# Fitting a minibinder to an XRE family transcriptional regulator

The surface this binder covers has two main parts: an exposed strand at the target's N-terminus, and a largely hydrophobic helical face bordered by charged residues. The target is an XRE family transcriptional regulator from Bacteroides heparinolyticus, and the binder is a 93-residue minibinder.

Target sequence: MTHLKARKASNHEAFGTFLMRELSRLHIRRNDFRDVCHMSRTYLEEIKQGKGNYEVDYYEHILRAFEEFTDEEDAHRIYVEGVRLLFPGLTKKDGGQEEV

Starting binder sequence: SEEVEFDGELLILAKILAEPPVPPRVRAALLDILREARDNASAADRADFDIVIRHIEAAQGALVPLERVERDILDFRLRHRFVDGRYVPLPPQ

Predicted starting complex, target first:
Amino acid sequence: MTHLKARKASNHEAFGTFLMRELSRLHIRRNDFRDVCHMSRTYLEEIKQGKGNYEVDYYEHILRAFEEFTDEEDAHRIYVEGVRLLFPGLTKKDGGQEEV
Amino acid sequence: SEEVEFDGELLILAKILAEPPVPPRVRAALLDILREARDNASAADRADFDIVIRHIEAAQGALVPLERVERDILDFRLRHRFVDGRYVPLPPQ
């Protein structure tokens, strides 16, 4: 019987950078964020560095956690921007090297 | 058992859009992201994106069972061969 298999996720450094920037902007303590996500300190550090090879559903769950820390409009913006960074074709745009 | 590989990040967006907990504005923005990703995807992966987009558009915000989307992707891949940058139908058995 033939089955579908997802290819391994690519390196998500841009996602990690975005995540840490939003935590800083909102003054969210890492421990508080990790508690909402049920995430170890090690996992957060791996995601920050783009090194984790976690299931794609896990990254989506992380983005939804911002619903607990900011208003609905801001949480939706964070969600959409974060999801965009998980798509490999979109992270290769010629405007690359964009920084905050 | 044999396996057919596909882009794993497609599952993230497909799963998000298959269930309707997101507001219409967020859903529309995510669907635009999916269309943009499709346009940037490899020729080999583009059919998978097309199948997902078709299901989400046809549902018009209603629930889309992800198992059906996955089955349609697999069915397409089993009925076609990727040749010279495009999918060509396999002959009938």

All structures and outcomes here are computed predictions, and none has been checked by experiment. Mutations are always in the binder, and each round is built on and compared with the best design so far.

## Round 1: L13->I + I33->L

What follows from swapping leucine and isoleucine in helices 1 and 2?

Result: The variant ranks worse. Binder positions 13 and 33 still meet target F87 and R84, respectively, and both now reach target L90, while binder A37 loses target F87. Altered branching may disturb the fit, though neither mutation is tested alone.

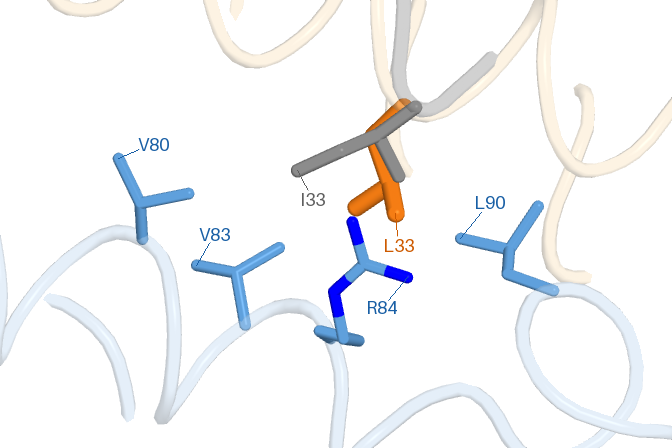
I33->L near target V80, V83, R84 and L90, with the old side chain gray, the new one orange and target residues blue. Dashes in these pictures mark polar contacts in a single prediction; a bond that most other predictions lack is treated as absent in the text.

## Round 2: E36->K

How does reversing a charge in helix 2 affect the design?

Result: Predicted affinity is essentially unchanged. Binder E36 forms a salt bridge with target R84 and rests against target L90; lysine gives up the bridge and only grazes that leucine. The ion pair appears dispensable.

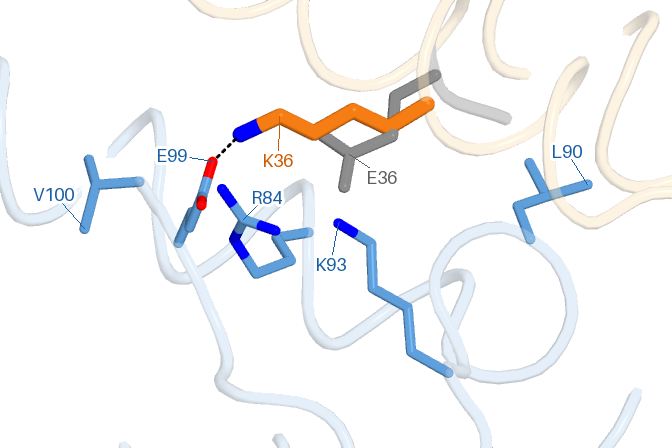
E36->K with target R84, L90 and K93.

## Round 3: F6->S + I33->Y

What happens with serine in strand 1 and tyrosine in helix 2?

Result: The design ranks far worse. Originally, binder F6 lies along target L4, K5 and A6, and binder I33 meets target R84. The variant cannot be placed reliably, so its contacts are unknown. Lost hydrophobic surface or crowding by tyrosine could be responsible.

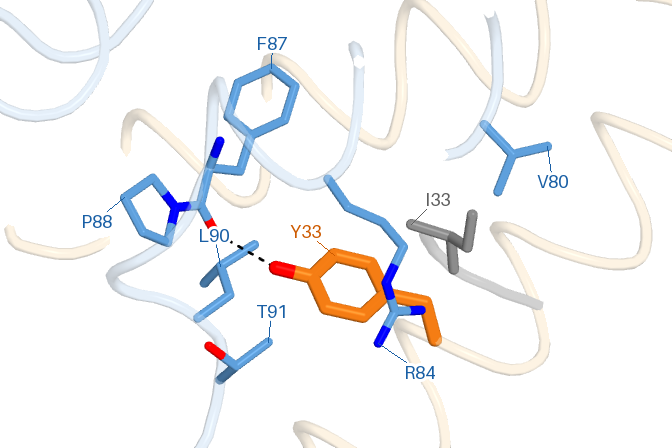
I33->Y with target V80, R84, F87 and L90.

## Round 4: D7->W + L10->W

How do tryptophans fare in strand 1 and helix 1?

Result: Predicted affinity decreases sharply. Binder D7 and L10 only skim target R7 and F87, respectively, and the mutant yields no dependable complex. One or both large rings may lack room, since a light contact need not mean an empty pocket.

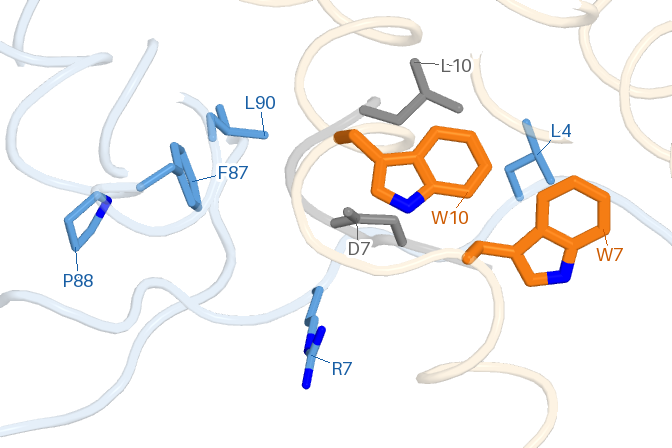
D7->W + L10->W with target L4, R7, F87, P88 and L90.

## Round 5: F6->V + P20->Y

What comes of valine in strand 1 and tyrosine in the loop after helix 1?

Result: The variant is predicted to bind far more tightly, and both mutations are carried forward. Binder V6 covers less of the target strand than phenylalanine but keeps its contact with target L4 and its backbone hydrogen bonds to target K5 and R7. Where binder P20 had no lasting partner, Y20 hydrogen-bonds to target D57 and leans against target E60.

Valine generally suits strands, and tyrosine has the reach to offer a hydroxyl to an acidic patch. Either or both could account for the gain.

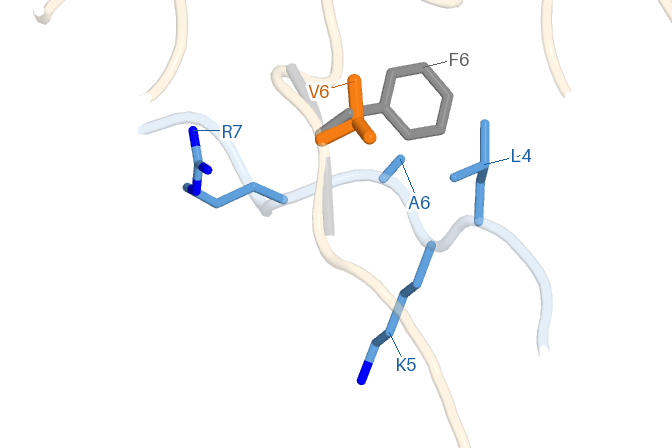
F6->V with target L4, K5, A6 and R7.

## Round 6: E9->D + Y20->L

What if an acid in helix 1 is shortened and the loop tyrosine becomes leucine?

Result: This pair ranks far worse. Binder position 9 trades hydrogen bonds with target H12 and Y54 for one with target S10. Binder L20 still touches target E60 but has no hydroxyl for target D57. Either change in polar contacts may contribute.

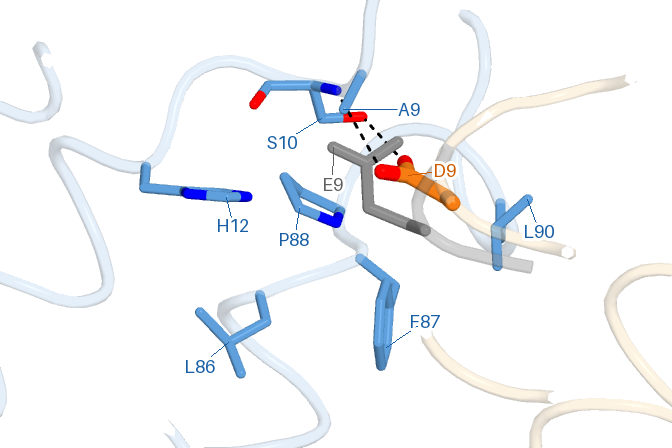
E9->D with target S10, H12, L86, F87 and L90.

## Round 7: V26->T

How does a hydroxyl in place of a methyl fare in helix 2?

Result: The ranking hardly moves, and valine stays. Binder V26 sits against target H76 and Y79. Threonine keeps the tyrosine contact and hydrogen-bonds to the histidine, so its similar shape seems to serve equally well.

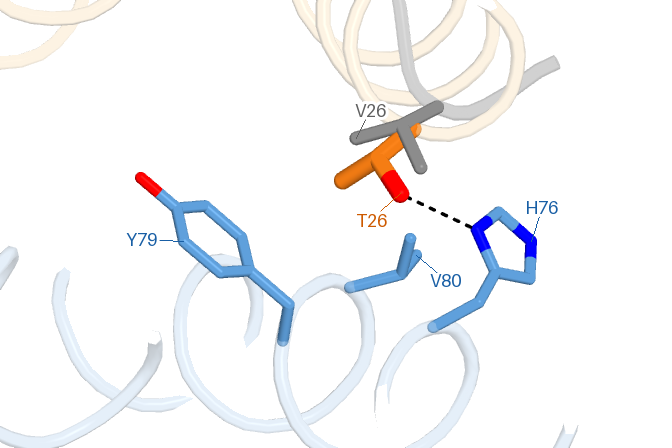
V26->T with target H76, Y79 and V80.

## Round 8: E3->A + A37->L

What is the effect of trimming a strand residue while enlarging one in helix 2?

Result: Much weaker binding is predicted. Binder A3 remains against target H3 and K5 but loses glutamate's hydrogen bond and salt bridge to them. Binder L37 keeps target F87 and adds target L90. The cost could come from lost polar pairing, added bulk or both.

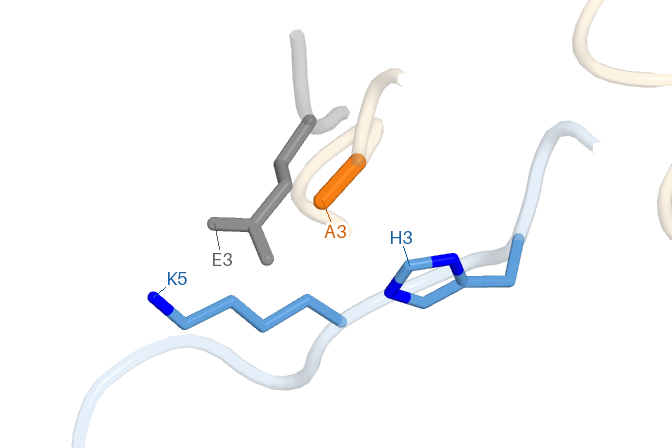
E3->A with target H3 and K5.

## Round 9: A37->G

What does removing this helix 2 methyl group do?

Result: Predicted affinity decreases. Binder A37 nestles against target F87, whereas glycine merely brushes target L90. The loss probably reflects a missing hydrophobic contact, glycine's lower preference for helices, or both.

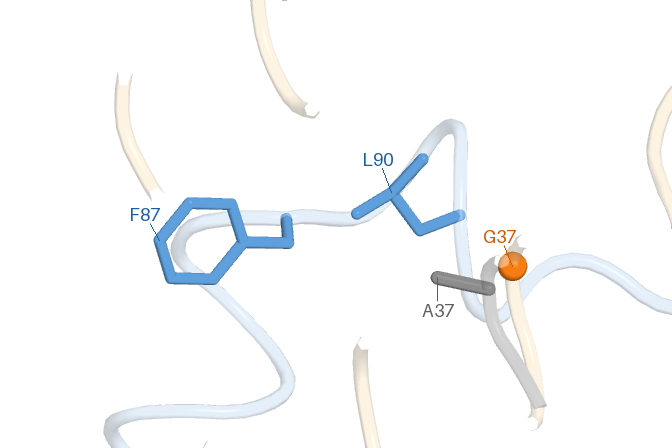
A37->G with target F87 and L90.

## Round 10: I12->A

How does the design respond to alanine at this helix 1 position?

Result: It ranks far worse. Binder I12 contacts target Y54, V56 and Y59, and alanine retains only the valine. Packing against the aromatic rings disappears, although that alone does not establish the cause.

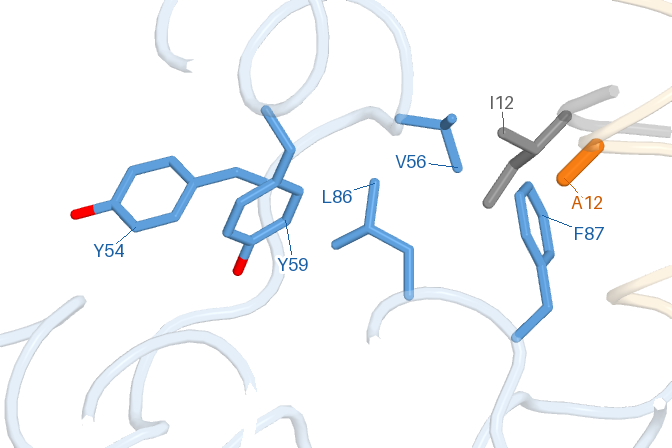
I12->A with target Y54, V56, Y59, L86 and F87.

## Round 11: V4->I

What does an extra carbon in strand 1 change?

Result: Predicted affinity stays about level, and the mutation is not kept. Like valine, binder I4 forms backbone hydrogen bonds with target H3 and K5 and touches target L4. It also reaches target T2, apparently to little effect.

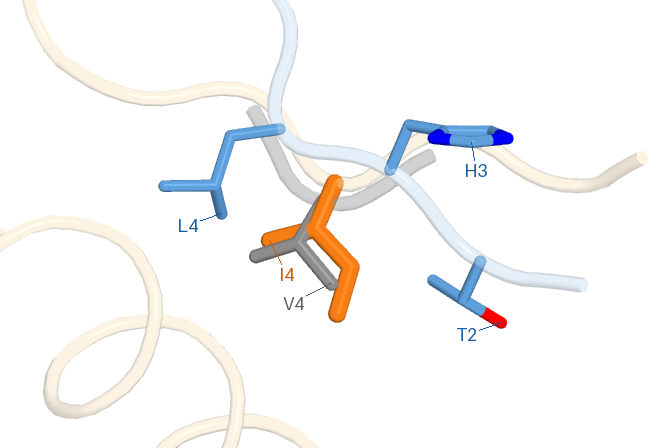
V4->I with target T2, H3 and L4.

## Round 12: K15->L + I33->E

What if helix 1 loses a charge and helix 2 gains one?

Result: The variant ranks far worse. Beforehand, binder K15 touches target V56, and binder I33 sits among target V80, V83, R84 and F87. No trustworthy arrangement emerges for the mutant. Burying glutamate in mostly nonpolar surroundings is a plausible cause, but the leucine may also matter.

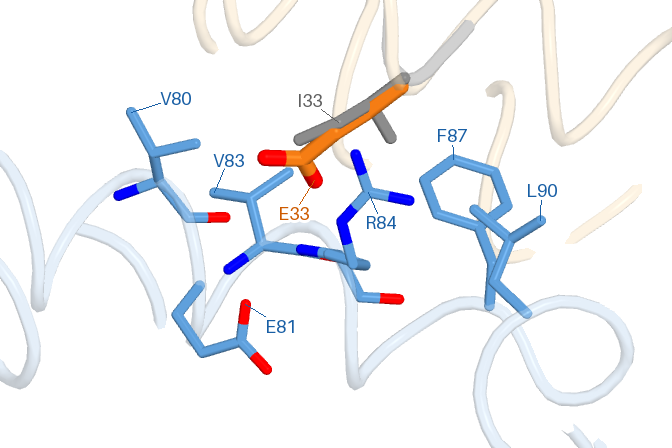
I33->E, laid onto the earlier design's pose, with target V80, E81, V83, R84 and F87.

## Round 13: D7->Y + D45->Q

What follows when aspartates in strand 1 and helix 3 become neutral residues?

Result: The design is predicted to bind more weakly. Binder D45 had a salt bridge to target R7, which binder D7 only grazed, and neither replacement holds a lasting contact. The binder shifts, losing strand interactions with target H3 and K5. The bridge may help position it.

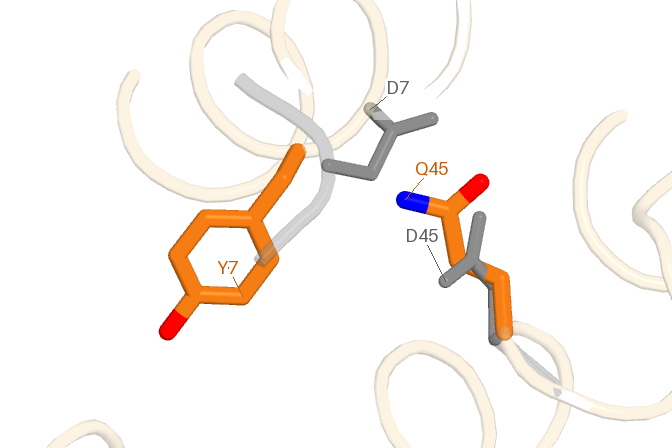
D7->Y + D45->Q, with the old binder laid onto the new pose and no target residue near enough to draw.

## Round 14: V22->L + P23->S

How do leucine and serine fare in the loop before helix 2?

Result: The variant ranks about the same and is set aside. Binder L22 preserves valine's contact with target Y79, while binder S23 gives up proline's contact with target H76. This stretch seems to allow some variation.

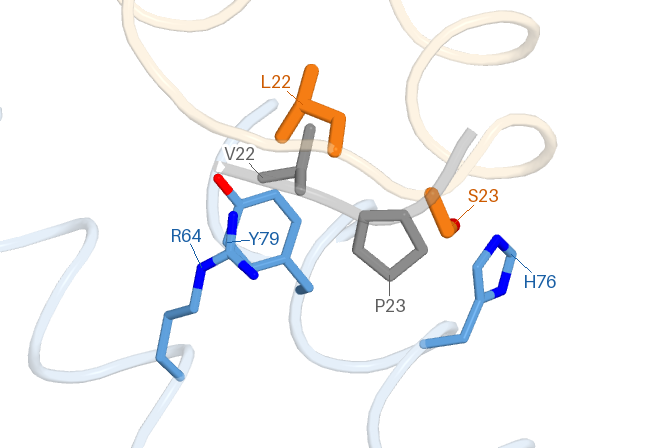
V22->L + P23->S with target R64, H76 and Y79.

## Round 15: I12->G

What happens when position 12 in helix 1 has no side chain?

Result: Predicted affinity increases, making this the best design so far. Glycine gives up isoleucine's packing with target Y54, V56 and Y59, and only faintly touches target V56 and F87. Binder E5 gains target R7, and binder E9 exchanges its hydrogen bond to target H12 for bonds to the backbone of target G89 and L90.

The same exchange occurs with I12->A, which ranks far worse, so these contacts do not explain why glycine and alanine diverge.

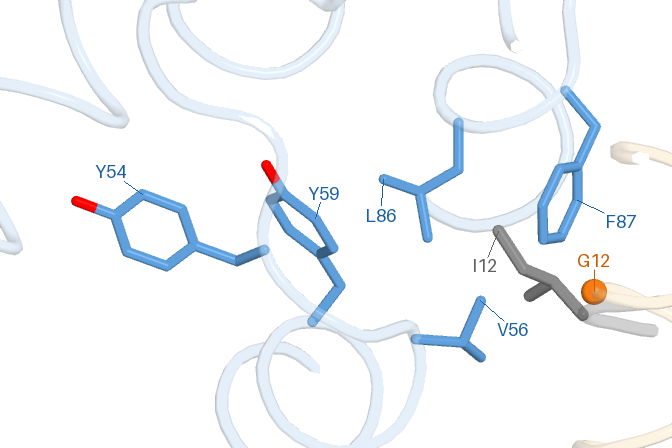
I12->G with target Y54, V56, Y59, L86 and F87.

## Round 16: E5->R

What does a charge reversal in strand 1 bring?

Result: There is little change in rank, and glutamate stays. Both residues lie against target R7, and binder R5 adds a hydrogen bond to it involving the backbone. Charge appears unimportant at this position.

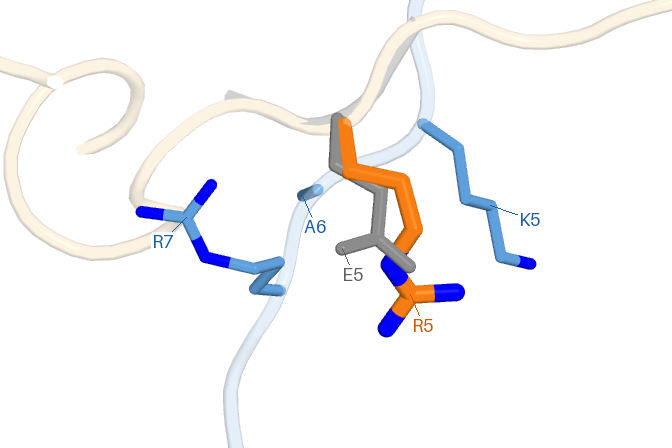
E5->R with target K5, A6 and R7.

## Round 17: E2->Q

How does an amide compare with an acid at the start of strand 1?

Result: Predicted binding is much the same, so the mutation is not adopted. Binder Q2 keeps the backbone hydrogen bonds to target M1 and H3 and the contact with target T2. None of these seems to need a charge.

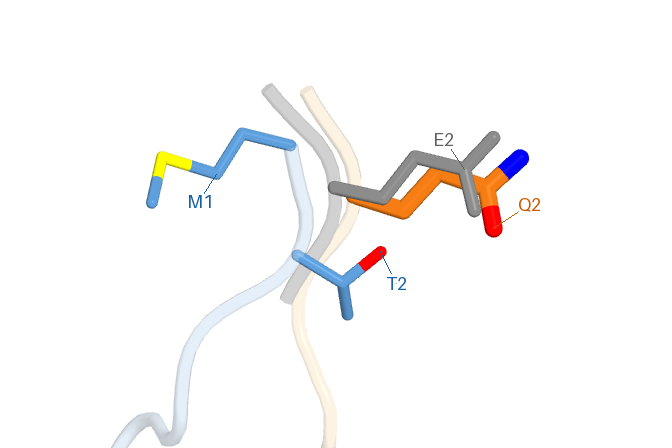
E2->Q with target M1 and T2.

## Round 18: V6->K + Y20->H

What comes of lysine in the strand and histidine in the loop?

Result: The pair ranks worse. Binder K6 touches target G89 in a shifted complex, abandoning valine's contact with target L4 and its backbone bonds to target K5 and R7. Binder H20 still engages target D57 and E60, now hydrogen-bonding to both. Disrupted strand pairing looks the likelier cause, though neither mutation is isolated.

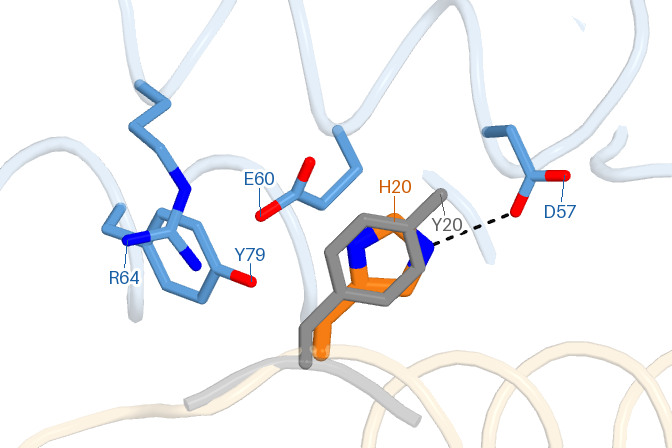
Y20->H with target D57, E60, R64 and Y79.

## Round 19: V4->I + H55->E

What if isoleucine in strand 1 is combined with glutamate in helix 3?

Result: Predicted affinity holds roughly steady, and neither mutation is kept. Binder I4 again preserves the strand pairing and adds target T2. Binder position 55 has no persistent target partner before or after, which fits the neutral outcome.

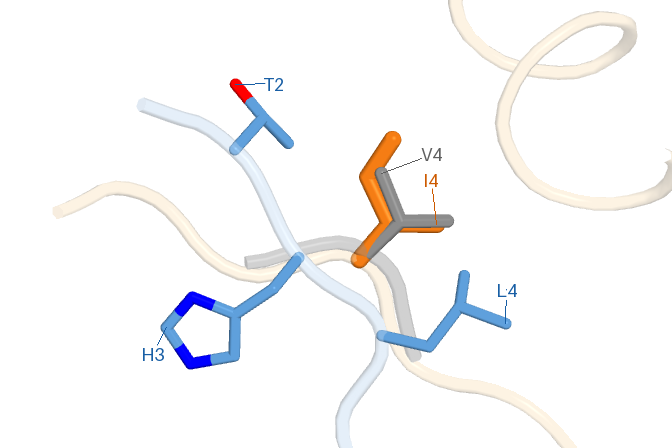
V4->I with target T2, H3 and L4.

## The final design: F6->V + I12->G + P20->Y

The best design overall comes from round 15. It ranks far better than the start, and its interface is predicted with confidence.

Final binder sequence: SEEVEVDGELLGLAKILAEYPVPPRVRAALLDILREARDNASAADRADFDIVIRHIEAAQGALVPLERVERDILDFRLRHRFVDGRYVPLPPQ

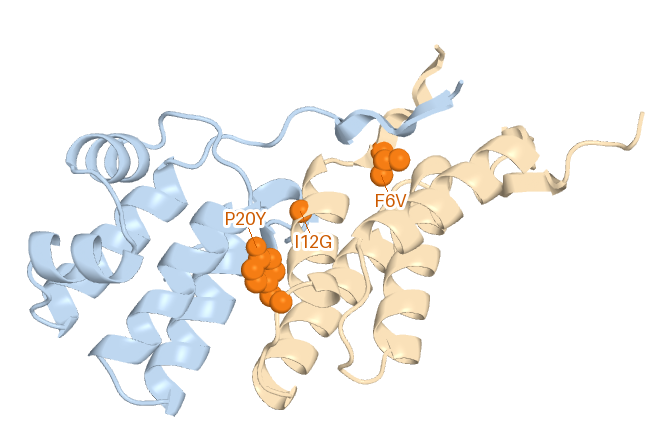
The whole final complex, with the target pale blue, the binder pale orange and side chains that differ from the start as orange spheres.

## What this target wants from a binder

The predictions favor a binder strand whose positions 2, 4 and 6 pair with the backbone of target M1, H3, K5 and R7. Valine or isoleucine suits binder position 4, the best design has valine at 6, and positions 2 and 5 tolerate changes in charge. Binder E3 and D45 are worth keeping opposite target K5 and R7, although each is replaced only alongside another mutation.

On the helical face, the favored design sets nonpolar L13, I16, V26, L30 and I33 against the patch around target Y79, V80, V83, F87 and L90. Alanine is preferred to glycine at binder position 37. At the edges, binder K15 and Y20 meet target D57, and binder E9 reaches the backbone of target G89 and L90. Binder position 12 follows no simple size rule: glycine ranks above isoleucine, and alanine far below it.

With the caution that these mutations come in pairs, the predictions argue against serine or lysine at binder position 6, tryptophans at 7 and 10, a shorter acid at 9, leucine or histidine at 20, leucine at 37, and leucine, tyrosine or glutamate at 33.